The target was a bacterial nuclear transport factor 2 family protein.

Target sequence: MTDSERQATELLQEWMAAFNARDLPRWAATFNYPSVRLASGRLIIFESAASHRPDVFERLAGIGWDHSAWDHHRVINSSDDKVHFDTRFTRYRADGSIIGAYDSIYVVTRQDGHWGVAGRSSFAP

Starting minibinder sequence: MSLDEAQAIVDETVAELEEANIKRARLRAEDPEEGEREARKIRRTFRVLRRLLRAYLRRKYRDAARQ

A model of the two together, with the target as the first chain:
Amino acid sequence: MTDSERQATELLQEWMAAFNARDLPRWAATFNYPSVRLASGRLIIFESAASHRPDVFERLAGIGWDHSAWDHHRVINSSDDKVHFDTRFTRYRADGSIIGAYDSIYVVTRQDGHWGVAGRSSFAP
Amino acid sequence: MSLDEAQAIVDETVAELEEANIKRARLRAEDPEEGEREARKIRRTFRVLRRLLRAYLRRKYRDAARQ
């Protein structure tokens, strides 16, 4: 594992920890901006940390979400300043039952010394 | 940031996402022929997505300019 791969992996771990902590500023700091998310039926572009909805965690909690966990985050390609991940994470309710599991691609980049998520996609058209 | 700058950055990121998806499909495939079939499907999907993404950005920047 290269230093870039290790640092990008640590960034994904911080992304998940911040998300689970419901700490929006901490979570927003794990992105590089603009950050692109391709979701089913939608394109979302986060131009800056301010682009995230302030109610993102409340909305997820409204469908029963308690926490998420990575099932895997495998490096599929890398360079000194870019890592592509094959990822899957699961969303859990407080009682441990599963809301869903989601495959994705994460593109993590180093920009001006900062590692952050610059791109995410699911495959579903 | 201008529309042209936003489109360039998004285009680059989308290209990275396409490359990663294709490589993942090749790695998951049981044989090279299956991997290439999946890669062709991904390329077709991303061609459509690029058109939708560019249209989306033009609309977003037009709506922001009205506010």
């Amino acid at each position: 594992m290269t230093d870039s791969e290790r640092q990008a992996t640590e960034l994904l771990q911080e992304w998940m920890a911040a998300f689970n902590a419901r700490d929006l500023p901490r979570w927003a700091a794990t992105f590089n901006y603009p950050s692109v998310r391709l979701a089913s039926g939608r394109l979302i572009i986060f131009e800056s940390a301010a682009s995230h909805r302030p109610d993102v965690f409340e909305r997820l909690a409204g469908i029963g979400w308690d926490h998420s966990a990575w099932d895997h985050h495998r490096v599929i390609n890398s360079s000194d300043d870019k890592v592509h991940f094959d990822t899957r994470f699961t969303r859990y309710r407080a009682d441990g039952s599963i809301i869903g599991a989601y495959d994705s691609i994460y593109v993590v980049t180093r920009q001006d010394g900062h590692w952050g998520v610059a791109g995410r996609s699911s495959f579903a058209p | 940031m201008s529309l042209d700058e936003a489109q360039a950055i998004v285009d680059e990121t989308v290209a990275e996402l396409e490359e990663a998806n294709i490589k993942r499909a090749r790695l998951r495939a049981e044989d090279p022929e299956e991997g290439e079939r999946e890669a062709r499907k991904i390329r077709r999907t991303f061609r459509v997505l690029r058109r939708l993404l560019r249209a989306y950005l033009r609309r977003k920047y037009r709506d922001a300019a009205r506010q």

All complexes were modelled, so structures and binding outcomes alike are predictions rather than measurements.

The first mutant, Y56W, replaced a tyrosine in binder helix 2 that lay against target L43 and I45. Applied to the starting sequence, it was predicted to be binding-neutral and was not kept. The tryptophan touched only I45, suggesting that the larger ring added no useful contact.

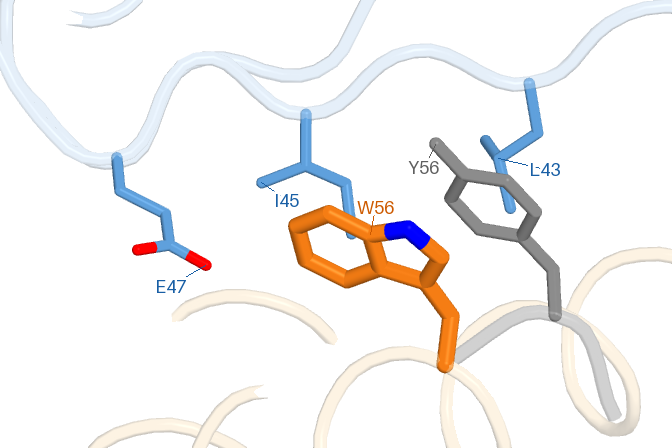
Y56W with target L43, I45 and E47, showing the old side chain in gray, the new in orange and target residues in blue. Throughout, dashed lines are the polar contacts of just the one model drawn; the description keeps to bonds found in a majority of the models.

R28E reversed the charge of a helix 1 arginine that formed a salt bridge with target D86. With this substitution, the modelled binder probably bound more loosely, and the parent sequence stood. The glutamate sat close to D86, presumably turning attraction into repulsion.

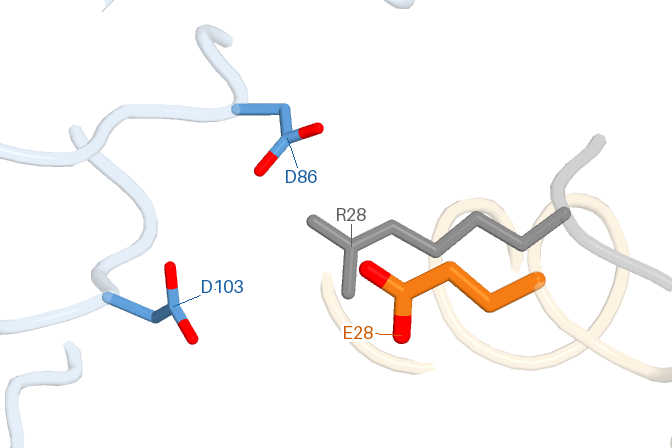
R28E with target D86 and D103.

L49T placed a smaller, more polar residue in helix 2, where leucine had contacted target L38. It made for a better predicted binder and became the parent sequence. Threonine still met L38, while binder L53 gained contact with target I45. The smaller side chain may have let the helix settle differently, although the same L53 contact had appeared with R28E without evident benefit.

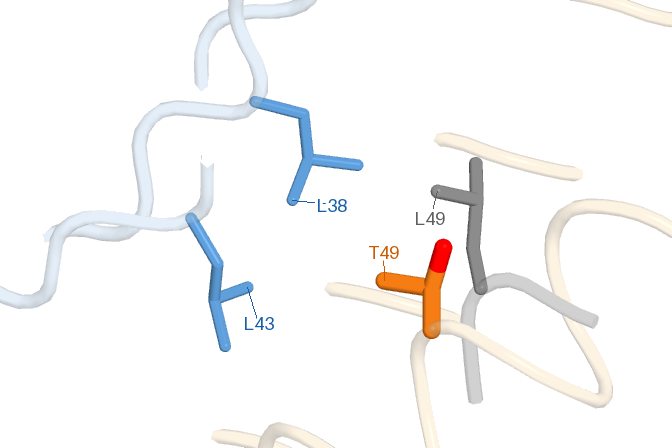
L49T with target L38 and L43.

I9W enlarged a helix 1 residue that rested on P34, in a target loop. Predicted binding was preserved, and the parent sequence was retained. Tryptophan lay against the same proline, apparently gaining little from its extra surface.

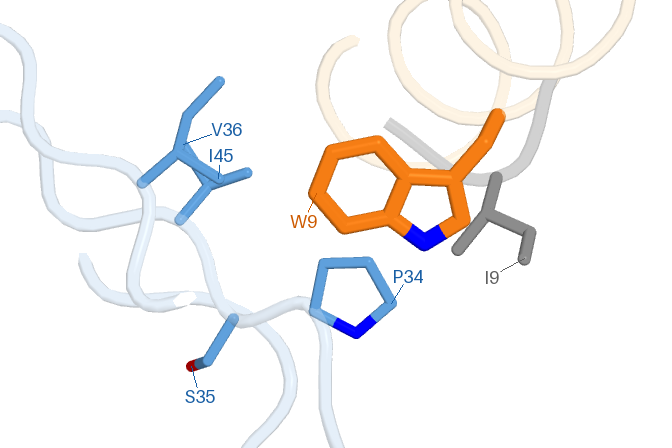
I9W with target P34, S35, V36 and I45.

R28V removed the arginine that, in the parent sequence, now bridged target D86 and D103. When introduced, it greatly impaired predicted binding and was discarded. Valine made no lasting target contact, binder A20 lost target I105, and binder R24 lost its hydrogen bond to the backbone of target S104. The salt bridges may therefore have steadied this whole stretch of helix 1.

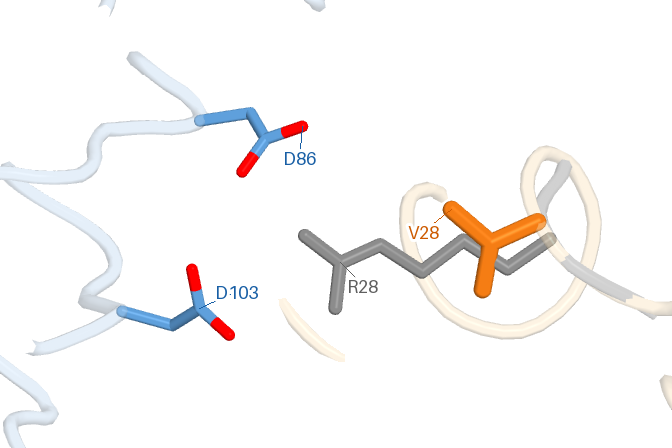
R28V with target D86 and D103.

A20M lengthened a helix 1 alanine that sat against target H84 and I105. Applied to the parent sequence, it was predicted to disfavor binding strongly and was dropped. The binder could no longer be placed reliably on the target, plausibly because the helix lay too close to the target strands here to admit methionine.

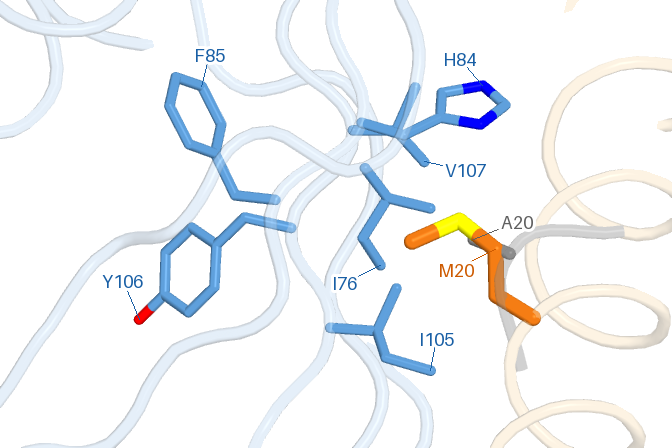
A20M with target I76, H84, I105 and V107.

E16R replaced a helix 1 glutamate that touched target K82, H84 and V107, forming a salt bridge to K82 and a hydrogen bond to H84. The mutant was expected to bind far more loosely and was set aside. Its modelled placement was uncertain, but a long, positive side chain facing K82 was a likely cause.

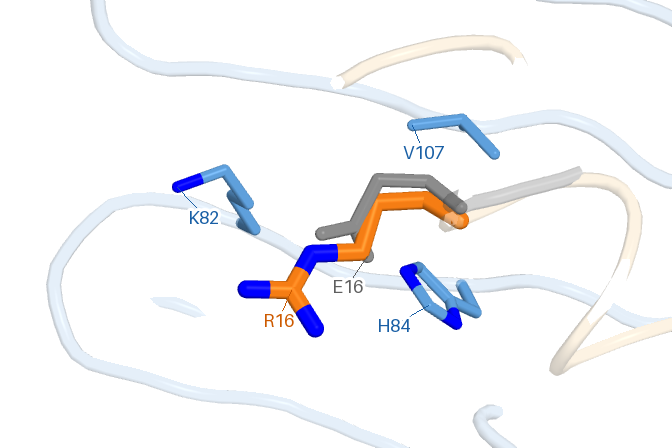
E16R with target K82, H84 and V107.

K23M altered a helix 1 lysine that lay along target I76 and hydrogen-bonded to its backbone. This made for a much worse predicted binder, which was not kept. Methionine retained the nonpolar contact but could not donate the hydrogen bond, and the bond from binder E19 to target N77 also disappeared. The lysine's amino group thus seemed to be an anchor.

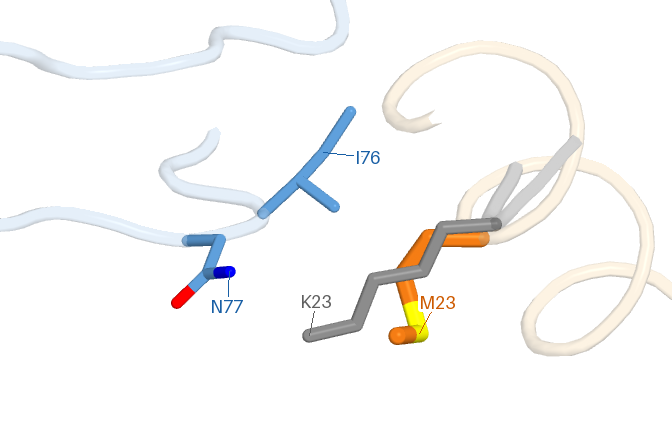
K23M with target I76 and N77.

E16D shortened the acidic side chain facing target K82, H84 and V107. Predicted binding was greatly enhanced, and the substitution joined L49T in the parent sequence. Aspartate kept these neighbors and the salt bridge, though not the hydrogen bond to H84. Binder E12 and L52 gained contact with target K82 and L43, respectively, while binder E19 lost contact with H84. A shorter acid may have seated the binder more closely while preserving the charge pair.

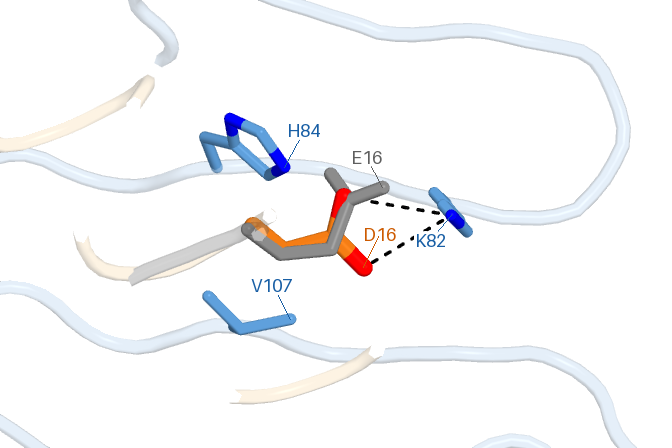
E16D with target K82, H84 and V107.

R28Y put an aromatic residue in place of the arginine bridging target D86 and D103. It had essentially no effect on computed binding and was not carried forward. Tyrosine leaned on D86 and hydrogen-bonded to target R74 and D86, while binder T45 reached target F123. These contacts probably offset the lost salt bridges, as valine could not.

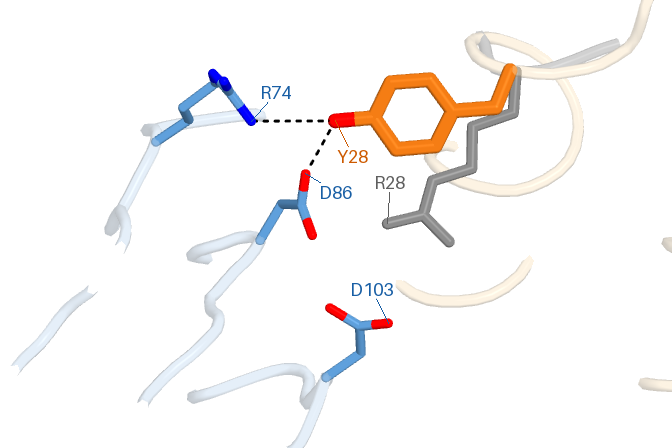
R28Y with target R74, D86 and D103.

L52R introduced a charge in helix 2, where leucine touched target L43. It was binding-neutral in the predictions, leaving the parent sequence in place. Arginine maintained the contact, presumably through the aliphatic part of its side chain.

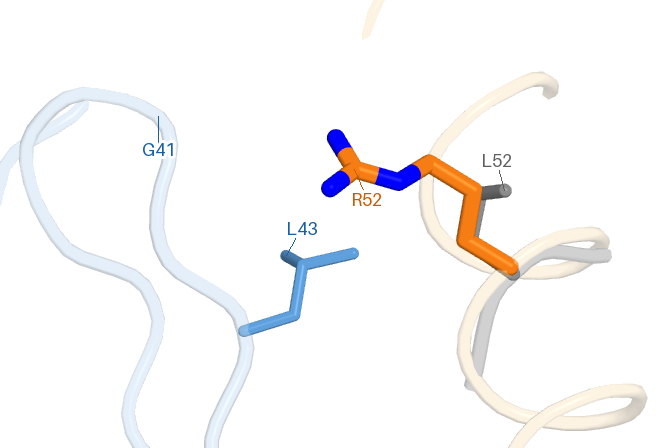
L52R with target G41 and L43.

E12W replaced a helix 1 glutamate that lay against target K82 and formed a salt bridge with it. With tryptophan there, the binder was predicted to bind much more loosely, and the mutant was discarded. The ring found no stable partner. Binder V10 and T13 lost target P34 and A118, respectively, although binder L17 gained target I105. The result suggested that K82 favored an acidic partner here as well as at binder position 16.

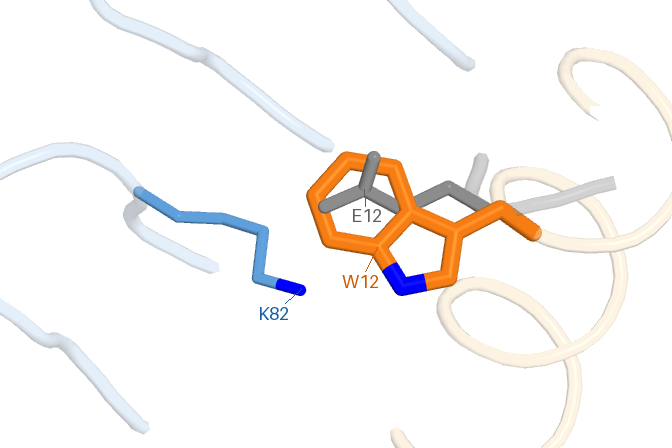
E12W with target K82.

E19A truncated a helix 1 glutamate that hydrogen-bonded to target N77. It made for an essentially unchanged binder by prediction and was not adopted. Alanine had no persistent target contact, implying that the hydrogen bond contributed little, perhaps because water could replace it.

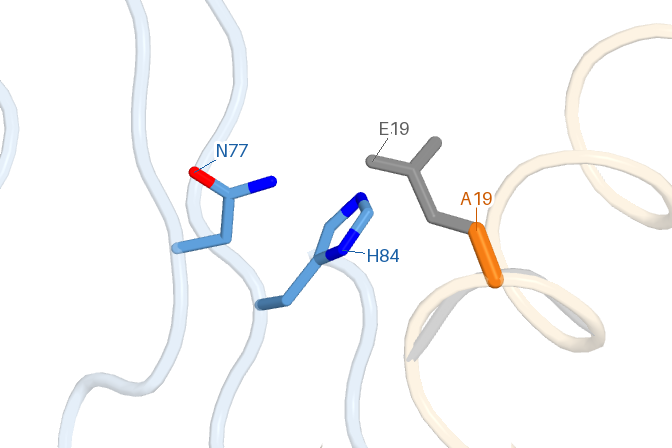
E19A with target N77 and H84.

L52A trimmed the helix 2 leucine adjoining target L43. Computed binding was preserved, and the parent sequence stood. Alanine only grazed L43, so this contact appeared dispensable, consistent with the earlier tolerance of arginine.

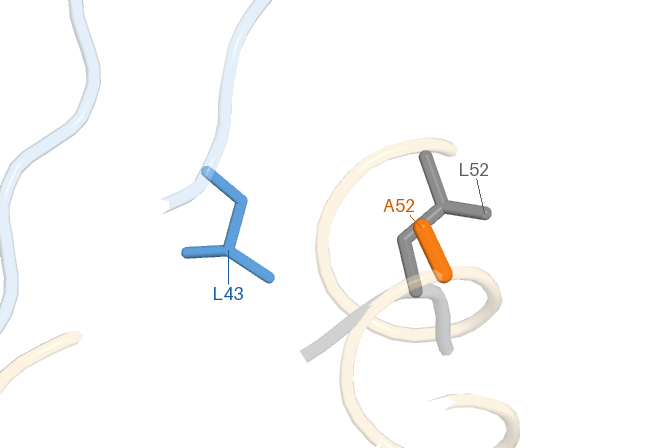
L52A with target L43.

R28K exchanged the arginine paired with target D86 and D103 for another basic residue. It had no appreciable effect on predicted binding and was not kept. Lysine bridged D86 alone. Taken with the glutamate, valine and tyrosine mutants, this suggested that a favorable polar interaction with D86 was the main requirement here.

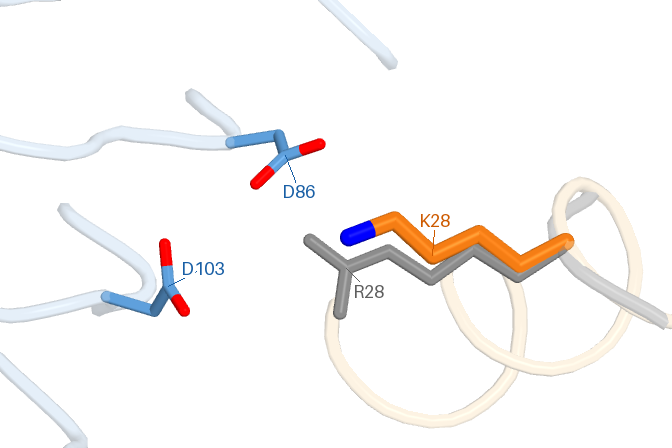
R28K with target D86 and D103.

I9R substituted a charged residue for the isoleucine resting on target P34. Applied to the parent sequence, it was predicted to be binding-neutral and went no further. Like tryptophan, arginine still contacted P34, which seemed to accept nonpolar surface from quite different side chains.

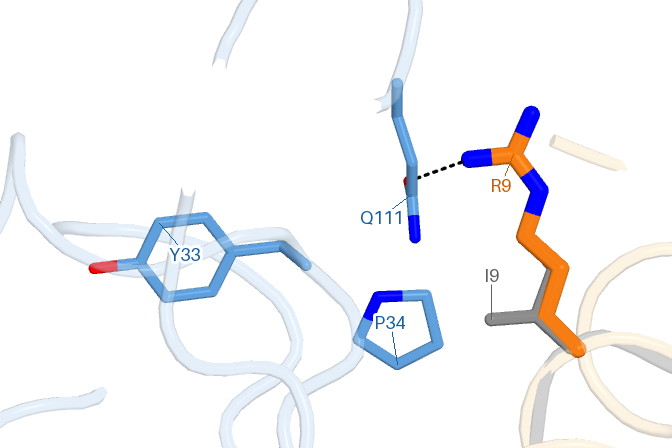
I9R with target Y33, P34 and Q111.

A6F enlarged a helix 1 alanine that only brushed target P34. The mutant was predicted to bind more tightly and became the parent sequence. Phenylalanine lay against target P34 and E47, and binder Y56 gained a hydrogen bond to E47. These additions apparently outweighed the loss of packing by binder E12, T13 and L53 against target K82, A118 and I45, respectively.

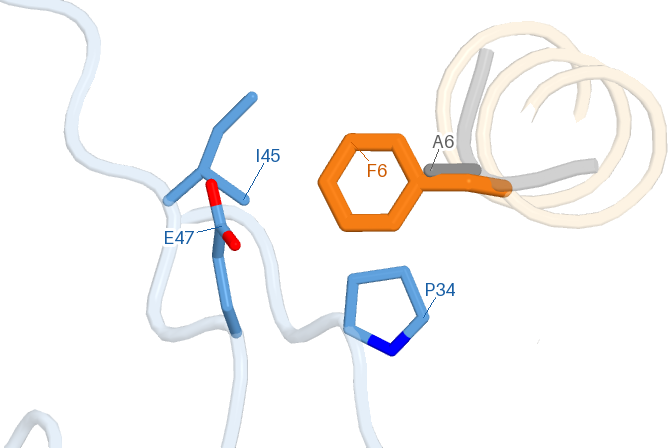
A6F with target P34, I45 and E47.

M1L changed the binder's N-terminal loop residue, which also touched target P34. It made for a binder of similar predicted strength and was not retained. Leucine scarcely reached the proline, suggesting that the terminal contact mattered little.

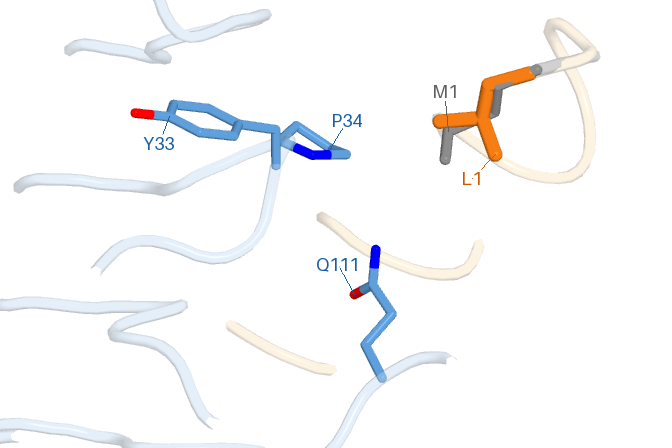
M1L with target Y33, P34 and Q111.

F6N put a small polar residue in place of the ring contacting target P34 and E47. Predicted binding was diminished, so phenylalanine stayed. Asparagine touched P34 but not E47, and binder M1 lost P34, although binder K60 gained packing against E47. As with alanine, the smaller side chain probably covered too little of these target loops.

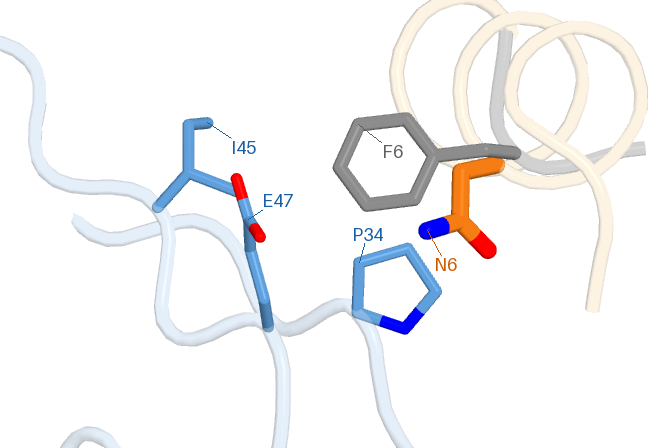
F6N with target P34, I45 and E47.

The best design overall was A6F/E16D/L49T, which had a confidently modelled interface and was predicted to bind far better than the starting sequence.

Final sequence: MSLDEFQAIVDETVADLEEANIKRARLRAEDPEEGEREARKIRRTFRVTRRLLRAYLRRKYRDAARQ

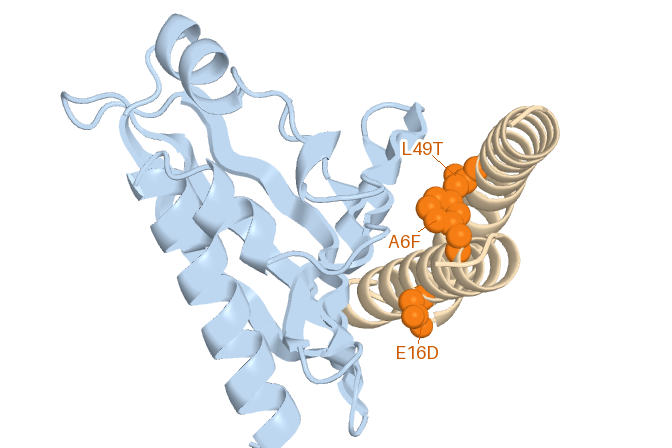
The final complex, with the target in pale blue, the binder in pale orange and the A6F/E16D/L49T side chains as orange spheres.

Against this target, the predictions favored a binder whose first helix matched the polar groups along the target strands. This meant acidic residues at binder positions 12 and 16 facing target K82, preferably aspartate at 16, and a small residue at 20 against target H84 and I105. It also meant lysine at 23 to reach the backbone of target I76, and arginine, lysine or tyrosine at 28 to engage target D86. Phenylalanine was preferred at binder position 6, over target P34 and E47, and threonine ranked above leucine at 49, beside target L38. Binder L17 and R24 also made broad contacts but were never varied, whereas positions 1, 9, 19, 52 and 56 tolerated the substitutions tried.

The predictions argued against bulk at binder position 20, a positive charge at 16, nonpolar replacements at 12, 23 or 28, a small side chain at 6 and, less certainly, an acid at 28.